# Fitting an antibody to a BrnT family toxin

How does one binding surface satisfy acids, bases and hydrocarbon all at once? That is the problem posed by our target, a BrnT family toxin. The site combines a largely acidic loop, strands bearing hydrophobic side chains, and a helix rich in lysine and arginine. Our binder is an antibody Fv with a heavy and a light chain.

Here is the target: MKIEFDEEKRQRTLADRGLDFADATLVFDGPKFTVLDDREDYGEERFLTLGYLGDRLVAIIWTPRGAARRVISMRKCIDRERRKFRRFVGRSG

And here is the starting design: VH: EVQLVESGGGLVKPGGSLRLSCAASGFTFSYYLDHWVRQTPEKRLEWVATIYNKGSRKYFPDSVKGRFTISRDNAKNSLYLQMNSLRAEDTAVYYCARIVYPDRDSFEDFEIVWGQGTTVTVSS VL: DIVMTQTPLSLSVTPGQPASISCKSSQRRQLVNNPGFVNWYLQKPGQSPQLLIYYGFNRASGVPDRFSGSGSGTDFTLKISRVEAEDVGVYYCMQTLQKPRTFGGGTKVEIK

This is the structural model for those sequences.
């Protein structure tokens, strides 16, 4: 799976949050929960994916680009999202 | 308290037009989507129009595309559905519905508010 | 368009007993994990539809915990652990996987 992103935004997110857009494939290839993000008019179809990056549960906003996925933002999940994800995937422990 | 009140329904001949209105009150939320949903006499629900809070995009299913138009007057907090070239199959109760998001960084929490519905009958 | 097929068409339940309503989509989208794209609505007699479950399993505000949603693949389920008189009405699923949004045909729930 190919990942696209704005390099400047990737660097800012890495510096500010310790999260690298380039690692999105690890999130997309693991256990995940995805919904259509239609909360605002973005001019394109956007999706919200919750999944693990290592031990951290992250939220990724992304949009399809042919066979690739363009990562728009990445952040740590809030408590409500973490609870929802645990109900969905079931987590040992 | 948030309320939606529809009006403008009635009896109309095939080929005619109607304009439905939906007045919203008690609204204090930052982000919302407005919809029109209709319920046929057979109790089937059909989503027929969406307009985003900023009004930049409108969406319609093929069954009404080109015949229905949605608009909003933010100053009056009102939503409109213009229905043209009406057909017998457009007979339904029409509901306006508003999905309200209290926090744009979370997809988990939202409310949906429905109006009471207004009846449109398309008959000779 | 995605067709949502609901079963059963009607359900007669003894008070206090469980009920289960099934909804099957005609398509899946490999980009989206399944329980997150179905909402459930209840229309009580003489009322407008009301949201029960959103994004597959999240209860809307004020919805009792006897209501739960689940699903995988193209198959989705609404469960009522103990049916009460106030639960009477027509239940609808709706897919949020793609536009246009489409509803199932409805399941009428009655008390025996």
């Amino acid at each position: 799976m190919k990942i696209e992103f704005d390099e400047e935004k990737r660097q800012r997110t890495l510096a500010d949050r310790g999260l690298d857009f380039a690692d999105a494939t690890l999130v997309f290839d693991g256990p995940k929960f995805t919904v259509l993000d239609d909360r605002e008019d973005y001019g394109e179809e956007r999706f919200l994916t919750l999944g693990y990056l290592g031990d951290r549960l992250v939220a990724i906003i992304w949009t399809p680009r042919g066979a690739a996925r363009r990562v728009i933002s990445m952040r740590k999940c809030i408590d409500r999202e973490r609870r929802k994800f645990r109900r969905f995937v079931g987590r040992s422990g | 308290e948030v309320q939606l009140v529809e009006s403008g329904g009635g009896l109309v001949k095939p080929g005619g037009s109607l304009r439905l209105s939906c007045a919203a009150s008690g609204f204090t939320f930052s982000y919302y989507l407005d919809h029109w949903v209709r319920q046929t006499p057979e109790k089937r629900l059909e989503w027929v129009a969406t307009i985003y809070n900023k009004g930049s995009r409108k969406y319609f299913p093929d069954s009404v595309k080109g015949r229905f138009t949605i608009s909003r007057d933010n100053a009056k907090n009102s939503l409109y559905l213009q229905m043209n070239s009406l057909r017998a199959e457009d007979t339904a109760v029409y509901y306006c519905a508003r999905i309200v998001y209290p926090d744009r960084d979370s997809f988990e929490d939202f409310e949906i508010v429905w109006g009471q519905g207004t009846t449109v009958t398309v008959s000779s | 368009d995605i067709v949502m097929t609901q079963t059963p068409l009607s359900l007669s339940v003894t008070p206090g007993q469980p009920a289960s309503i099934s909804c099957k989509s005609s398509q899946r989208r490999q980009l989206v994990n399944n329980p997150g794209f179905v909402n459930w609505y209840l229309q009580k007699p003489g009322q407008s539809p009301q949201l029960l479950i959103y994004y597959g399993f999240n209860r809307a505000s004020g919805v009792p915990d006897r209501f739960s949603g689940s699903g995988s693949g193209t198959d989705f389920t609404l469960k009522i652990s103990r049916v009460e008189a106030e639960d009477v009405g027509v239940y609808y699923c709706m897919q949020t996987l793609q536009k246009p949004r489409t509803f199932g045909g409805g399941t009428k729930v009655e008390i025996k």

All structures and outcomes here are computed, and none has been tested by experiment. Numbering runs sequentially along each chain. Binder residues are marked heavy or light, and unmarked residues belong to the target. Each mutant is built on, and compared with, the best design so far, which we call the template.

## 1. Heavy F107->Q and D109->W

Swap in heavy F107->Q and D109->W, both in CDR-H3, and the mutant is predicted to bind much like the template. Heavy 107 leaves the hydrophobic patch of F33, V35, L48 and L50 for D37 and R39, while heavy 109 loses its salt bridge to R80. New light-chain hydrogen bonds to T34 and R69 may compensate. We keep the template.

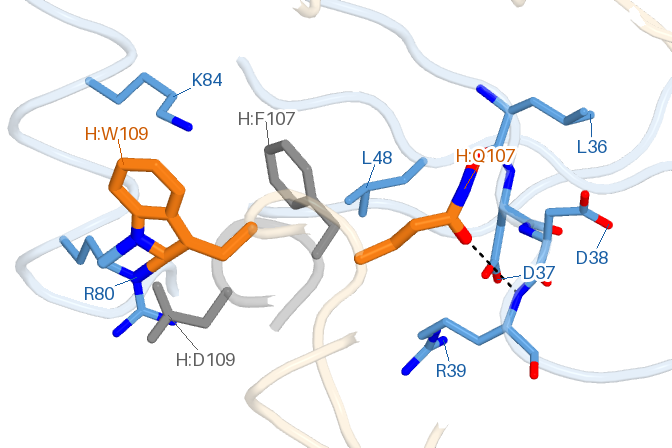
Heavy F107->Q and D109->W near target D37, R39 and R80, with old side chains gray, new ones orange and target residues blue. These views use one predicted model apiece and draw its polar contacts as dashes; only those that persist from model to model count as bonds in the text.

## 2. Heavy Y31->K and light P35->F

Carrying heavy Y31->K and light P35->F, the binder is essentially unchanged in predicted binding. In CDR-H1, the tyrosine only grazes E40 and the lysine finds no lasting partner. In CDR-L1, phenylalanine rests against F88, as proline does. Neither substitution is kept.

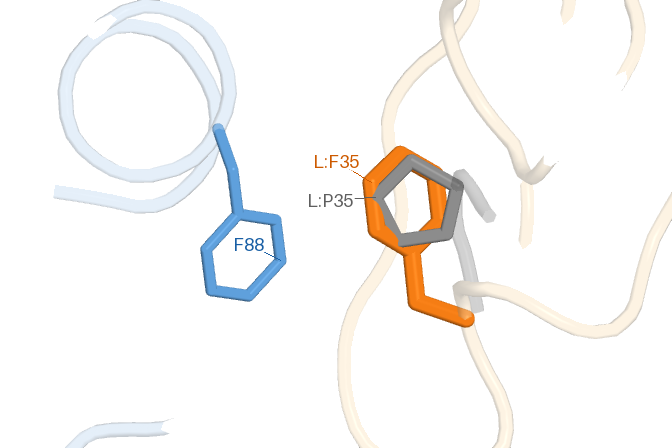
Light P35->F beside target F88.

## 3. Heavy F107->E

Introducing heavy F107->E lowers predicted affinity, so the template stays. The mutant cannot be placed reliably, leaving its contacts unknown. In this template the phenylalanine lies on hydrophobic strands next to E81, plausibly a costly setting for a negative charge.

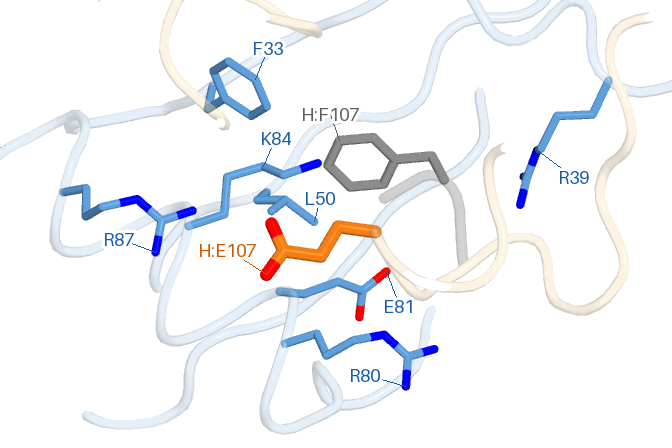
Heavy F107->E laid onto the template's pose, near target F33, L50 and E81.

## 4. Light G36->V

Swap in light G36->V and we get a weaker predicted binder, which we set aside. This CDR-L1 glycine makes no lasting target contact, and the mutant's placement is uncertain, so contacts offer no explanation. Perhaps the loop needs glycine's small size or backbone freedom.

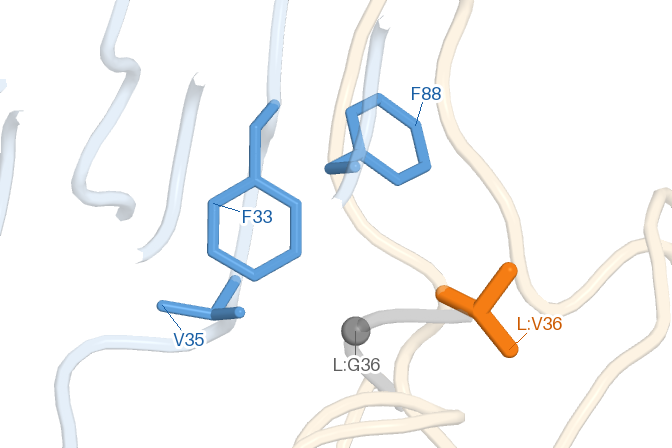
Light G36->V laid onto the template's pose, near target F33, V35 and F88.

## 5. Heavy F107->Y and light F57->R

With heavy F107->Y and light F57->R, predicted binding is impaired, and the template stands. One substitution adds a hydroxyl to the ring on the hydrophobic patch, and the other replaces a CDR-L2 ring touching F88 with a charge. Either could spoil nonpolar packing, but we have no trustworthy pose to consult.

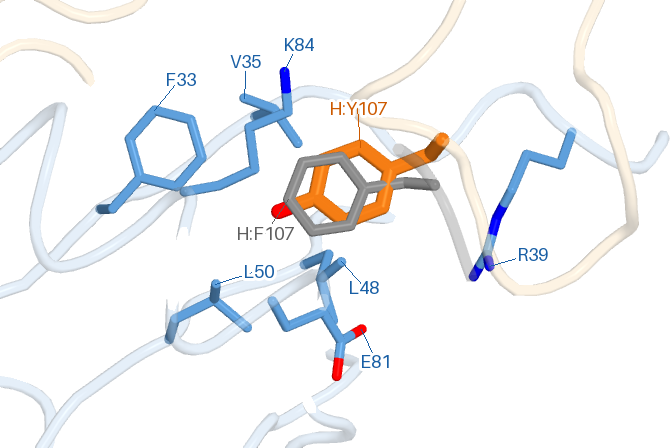
Heavy F107->Y near target F33, V35, L48 and L50.

## 6. Heavy Y52->K and Y101->D, light N33->Y

Introducing heavy Y52->K, heavy Y101->D and light N33->Y sharply lowers predicted affinity, and none is kept. In the template, the two heavy tyrosines lie against the loop from R39 to D41, and light N33 hydrogen-bonds to the K32 backbone. The mutant has no dependable pose, so we cannot say which change matters.

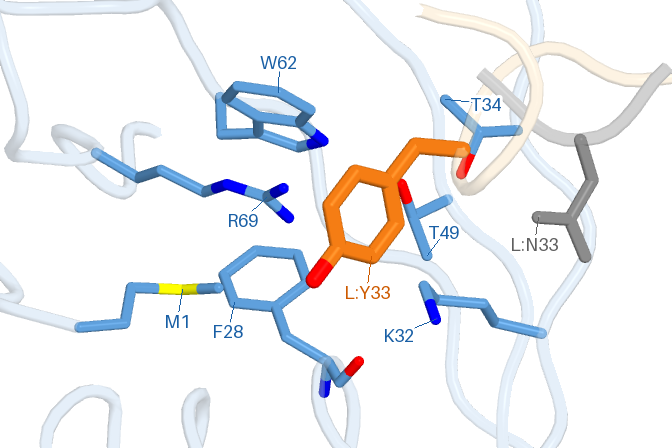
Light N33->Y laid onto the template's pose, near target K32, T34 and W62.

## 7. Heavy Y31->K and E108->L

Swap in heavy Y31->K and E108->L and the mutant ends up a far stronger predicted binder. The lysine now forms a salt bridge with E40. Heavy 108 moves from K84 to L48, L50 and E81, while its neighbour, heavy F107, gives up F33 and L50.

Leucine plausibly suits those strands because it covers hydrocarbon without burying a charge. The same lysine brings no gain in mutant 2, which hints that leucine matters, though neither is tested alone. Both enter the template.

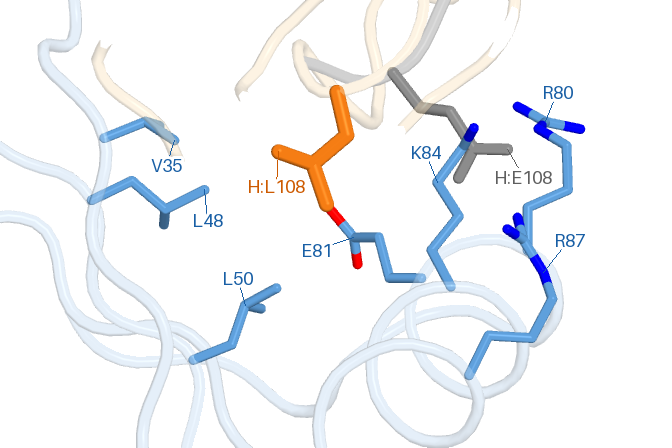
Heavy E108->L near target L48, L50, E81 and K84.

## 8. Heavy F107->K and D109->I, light F37->Y

Carrying heavy F107->K, heavy D109->I and light F37->Y, the binder is modelled as roughly level with the template. The lysine retains contact with D37, R39 and L48 but brings its charge close to R39. Isoleucine trades salt bridges with R80 and K84 for packing against R80, and light 37 loses a faint touch on T34. New packing around F85 may offset these costs. The template stays.

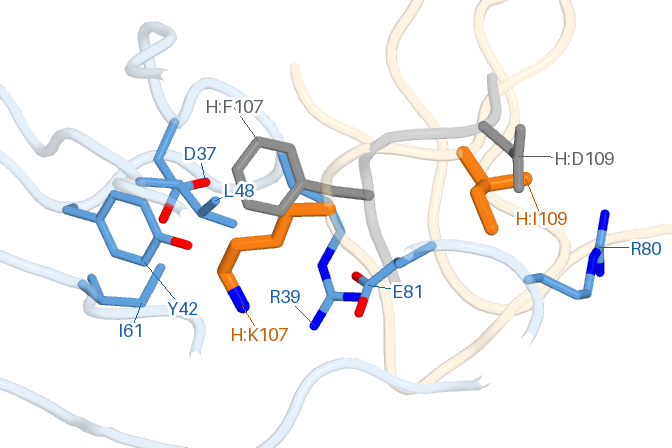
Heavy F107->K and D109->I near target D37, R39, L48 and R80.

## 9. Heavy F107->E

Introducing heavy F107->E into the current template raises predicted affinity, and we keep it. The phenylalanine touches V35, D37, R39 and L48. Glutamate holds on to R39 and L48 and adds a salt bridge to R75, apparently outweighing repulsion from nearby E81.

Why does this differ from mutant 3? Probably because heavy L108 now covers the hydrophobic patch, freeing heavy 107 to face the arginines. A substitution's value can depend on its neighbours.

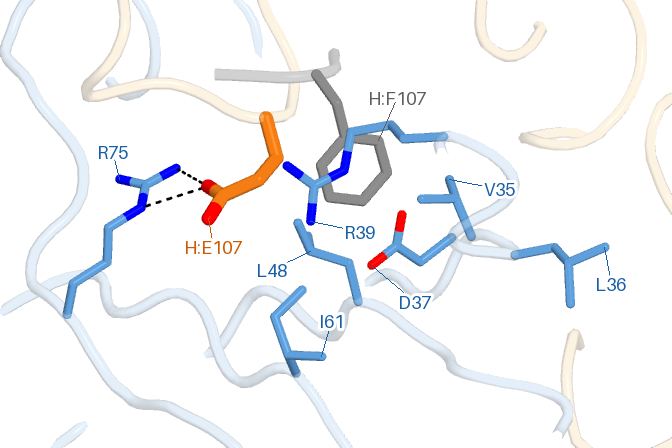
Heavy F107->E near target R39, L48 and R75.

## 10. Heavy Y52->S and light P35->N

Swap in heavy Y52->S and light P35->N and predicted binding becomes far weaker, so we drop the pair. In CDR-H2, tyrosine spans R39, E40 and D41, whereas serine reaches only D41. Light 35 loses G93, and heavy L108 slips off L50 and E81. Lost packing is a likely cause, though we cannot assign it to one substitution.

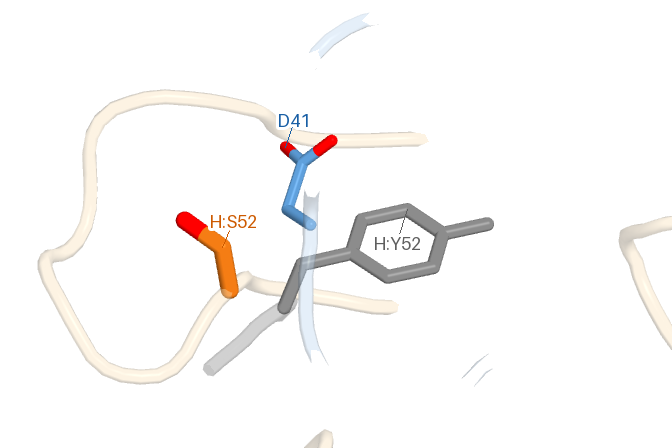
Heavy Y52->S beside target D41, with the template laid onto the new pose.

## 11. Light Q30->P, N33->D and P35->N

With light Q30->P, N33->D and P35->N, the binder falls below the template in predicted binding and is not kept. Light 30 stays out of contact, light 33 brushes K32 instead of S92, and light 35 exchanges packing on G93 for glancing contacts with F33 and T34. Light L31 also loses F47, so CDR-L1 may sit less snugly.

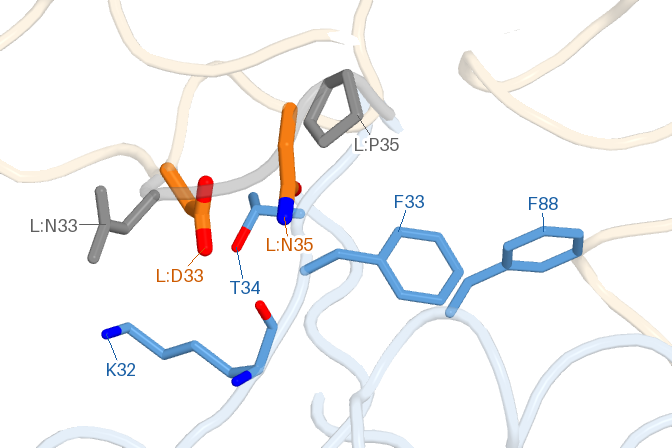
Light P35->N and N33->D near target K32, F33 and T34, with the template laid onto the new pose.

## 12. Heavy L33->N and Y52->S, light Q30->P

Introducing heavy L33->N, heavy Y52->S and light Q30->P raises predicted affinity, and all three join the template. Heavy 33 exchanges packing against R39 for a hydrogen bond to the D38 backbone. Serine covers less surface than tyrosine but now hydrogen-bonds to D41, and the heavy K31 salt bridge to E40 reappears. The proline has no stable partner.

Small polar side chains seem to suit this acidic loop together. The serine and proline each appear earlier in a losing mutant, which points toward the asparagine without isolating it.

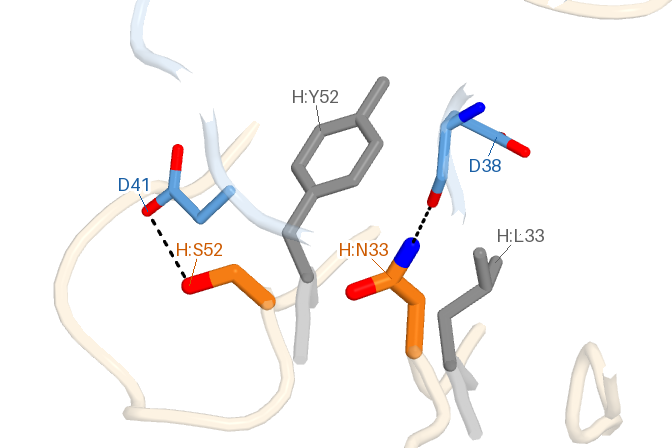
Heavy Y52->S and L33->N near target D38 and D41, with the previous template laid onto the new pose.

## 13. Heavy S52->R and R57->Y, light L31->W

Swap in heavy S52->R, heavy R57->Y and light L31->W and we have a much weaker predicted binder. D41 loses both its hydrogen bond from heavy 52 and its salt bridge from heavy 57. The tryptophan lies against F47, W62 and P64 but lacks the leucine's backbone bond to R69. Aromatic packing apparently cannot repay those polar losses, and the template stays.

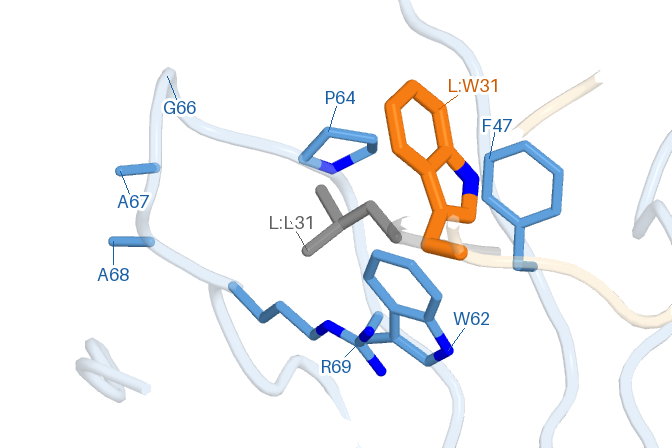
Light L31->W near target F47, W62, P64 and R69.

## 14. Heavy N33->L and E107->F

Carrying heavy N33->L and E107->F, the binder is greatly impaired in predicted binding, so neither reversion is kept. Leucine touches D38 without the hydrogen bond. Phenylalanine packs against V35, D37, R39 and L48 but cannot make the salt bridges that glutamate now forms with both R39 and R75. Both losses may contribute.

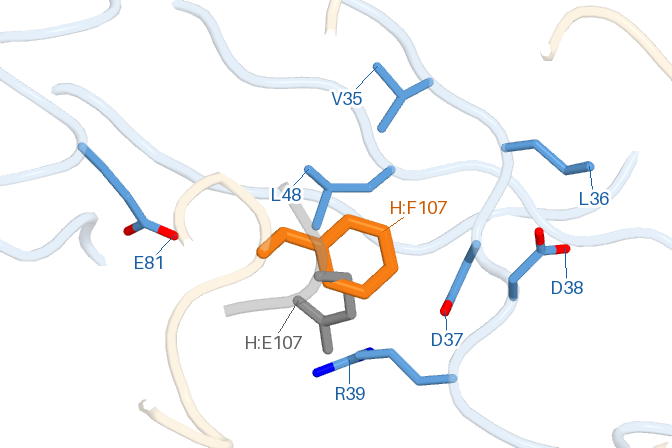
Heavy E107->F near target V35, D37, R39 and L48.

## 15. Heavy N33->L and F110->I

Introducing heavy N33->L and F110->I greatly lowers predicted affinity, and the template stands. Again the hydrogen bond to the D38 backbone gives way to simple packing, which supports a role for asparagine. Heavy 110 has no lasting target contact in either form, but changing it could reshape CDR-H3.

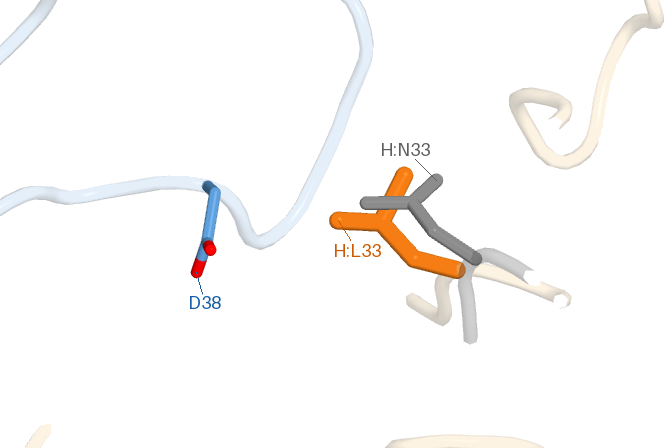
Heavy N33->L beside target D38.

## 16. Heavy K31->Y and D105->Y

Swap in heavy K31->Y and D105->Y and the mutant is expected to bind far more weakly. Heavy 31 still touches E40 but loses the salt bridge. Heavy 105 keeps its backbone bond to R75 and adds packing on R75 and I78, yet heavy E107 loses its own bridge to R75. The broken charge pairs probably outweigh the added surface. We keep the template.

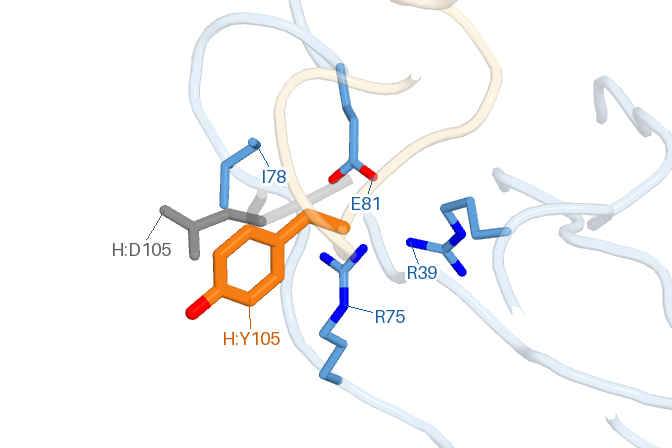
Heavy D105->Y near target R75 and I78.

## 17. Heavy E107->L

With heavy E107->L alone, the binder falls far below the template in predicted binding and is discarded. Leucine still touches D37, R39 and L48, but the bridges to R39 and R75 vanish, as does the one from heavy K31 to E40. This is our cleanest evidence that, in this template, heavy 107 needs more than packing.

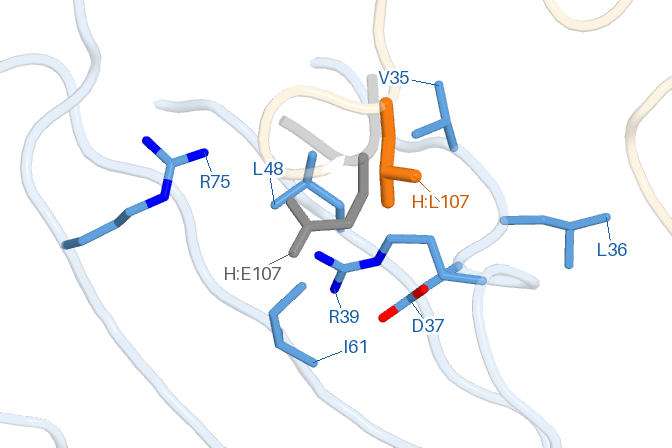
Heavy E107->L near target R39, L48 and R75.

## 18. Heavy K31->Y, V100->I and D105->N

Introducing heavy K31->Y, V100->I and D105->N steeply lowers predicted affinity, and none is kept. Heavy 100 remains without a target partner, and heavy 105 retains its backbone bond to R75. Tyrosine forfeits the E40 salt bridge, and heavy Y101 lets go of D38. A looser hold on the acidic loop is a plausible cause, though, as in mutant 16, heavy 105 also loses its charge.

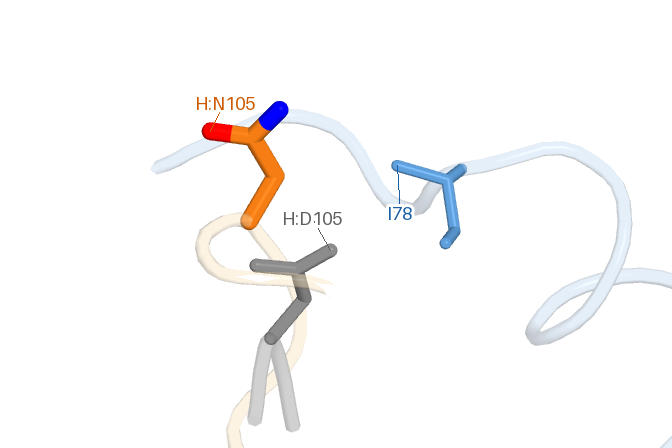
Heavy D105->N near target I78.

## What this target wants

The best design is mutant 12, predicted to bind far better than the start, with a confidently modelled interface. It carries heavy Y31->K, L33->N, Y52->S, F107->E and E108->L, plus light Q30->P.

Here is its sequence: VH: EVQLVESGGGLVKPGGSLRLSCAASGFTFSKYNDHWVRQTPEKRLEWVATISNKGSRKYFPDSVKGRFTISRDNAKNSLYLQMNSLRAEDTAVYYCARIVYPDRDSELDFEIVWGQGTTVTVSS VL: DIVMTQTPLSLSVTPGQPASISCKSSQRRPLVNNPGFVNWYLQKPGQSPQLLIYYGFNRASGVPDRFSGSGSGTDFTLKISRVEAEDVGVYYCMQTLQKPRTFGGGTKVEIK

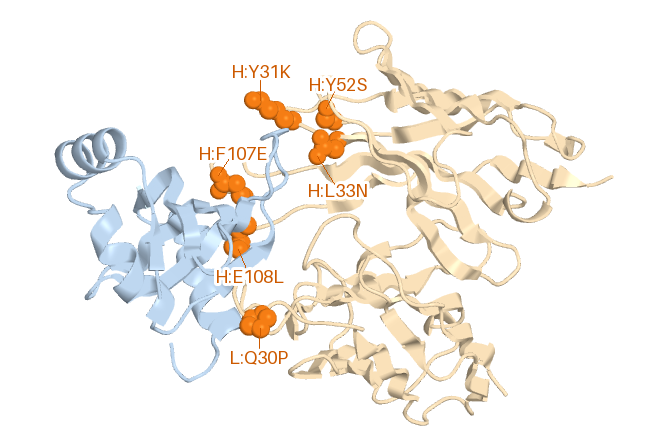
The whole final complex, with the target pale blue, the binder pale orange and side chains that differ from the start as orange spheres.

Along the acidic loop, the predictions favor positive charges and hydrogen-bond donors: heavy K31 for E40, heavy S52 and R57 for D41, and heavy N33 and Y101 with light R101 for D38.

In CDR-H3, they favor a division of labour. Leucine at heavy 108 covers F33, V35, L48 and L50, glutamate at heavy 107 pairs with R39 and R75, and heavy D103 and D109 meet R80 and K84 on the helix. The light chain adds backbone hydrogen bonds at T34 and R69 and aromatic packing around F88.

The predictions argue against valine in place of light G36, against an acid at heavy 107 while that residue still covers the hydrophobic patch, and above all against trading the polar partners of D38, R39, E40, D41 and R75 for nonpolar bulk.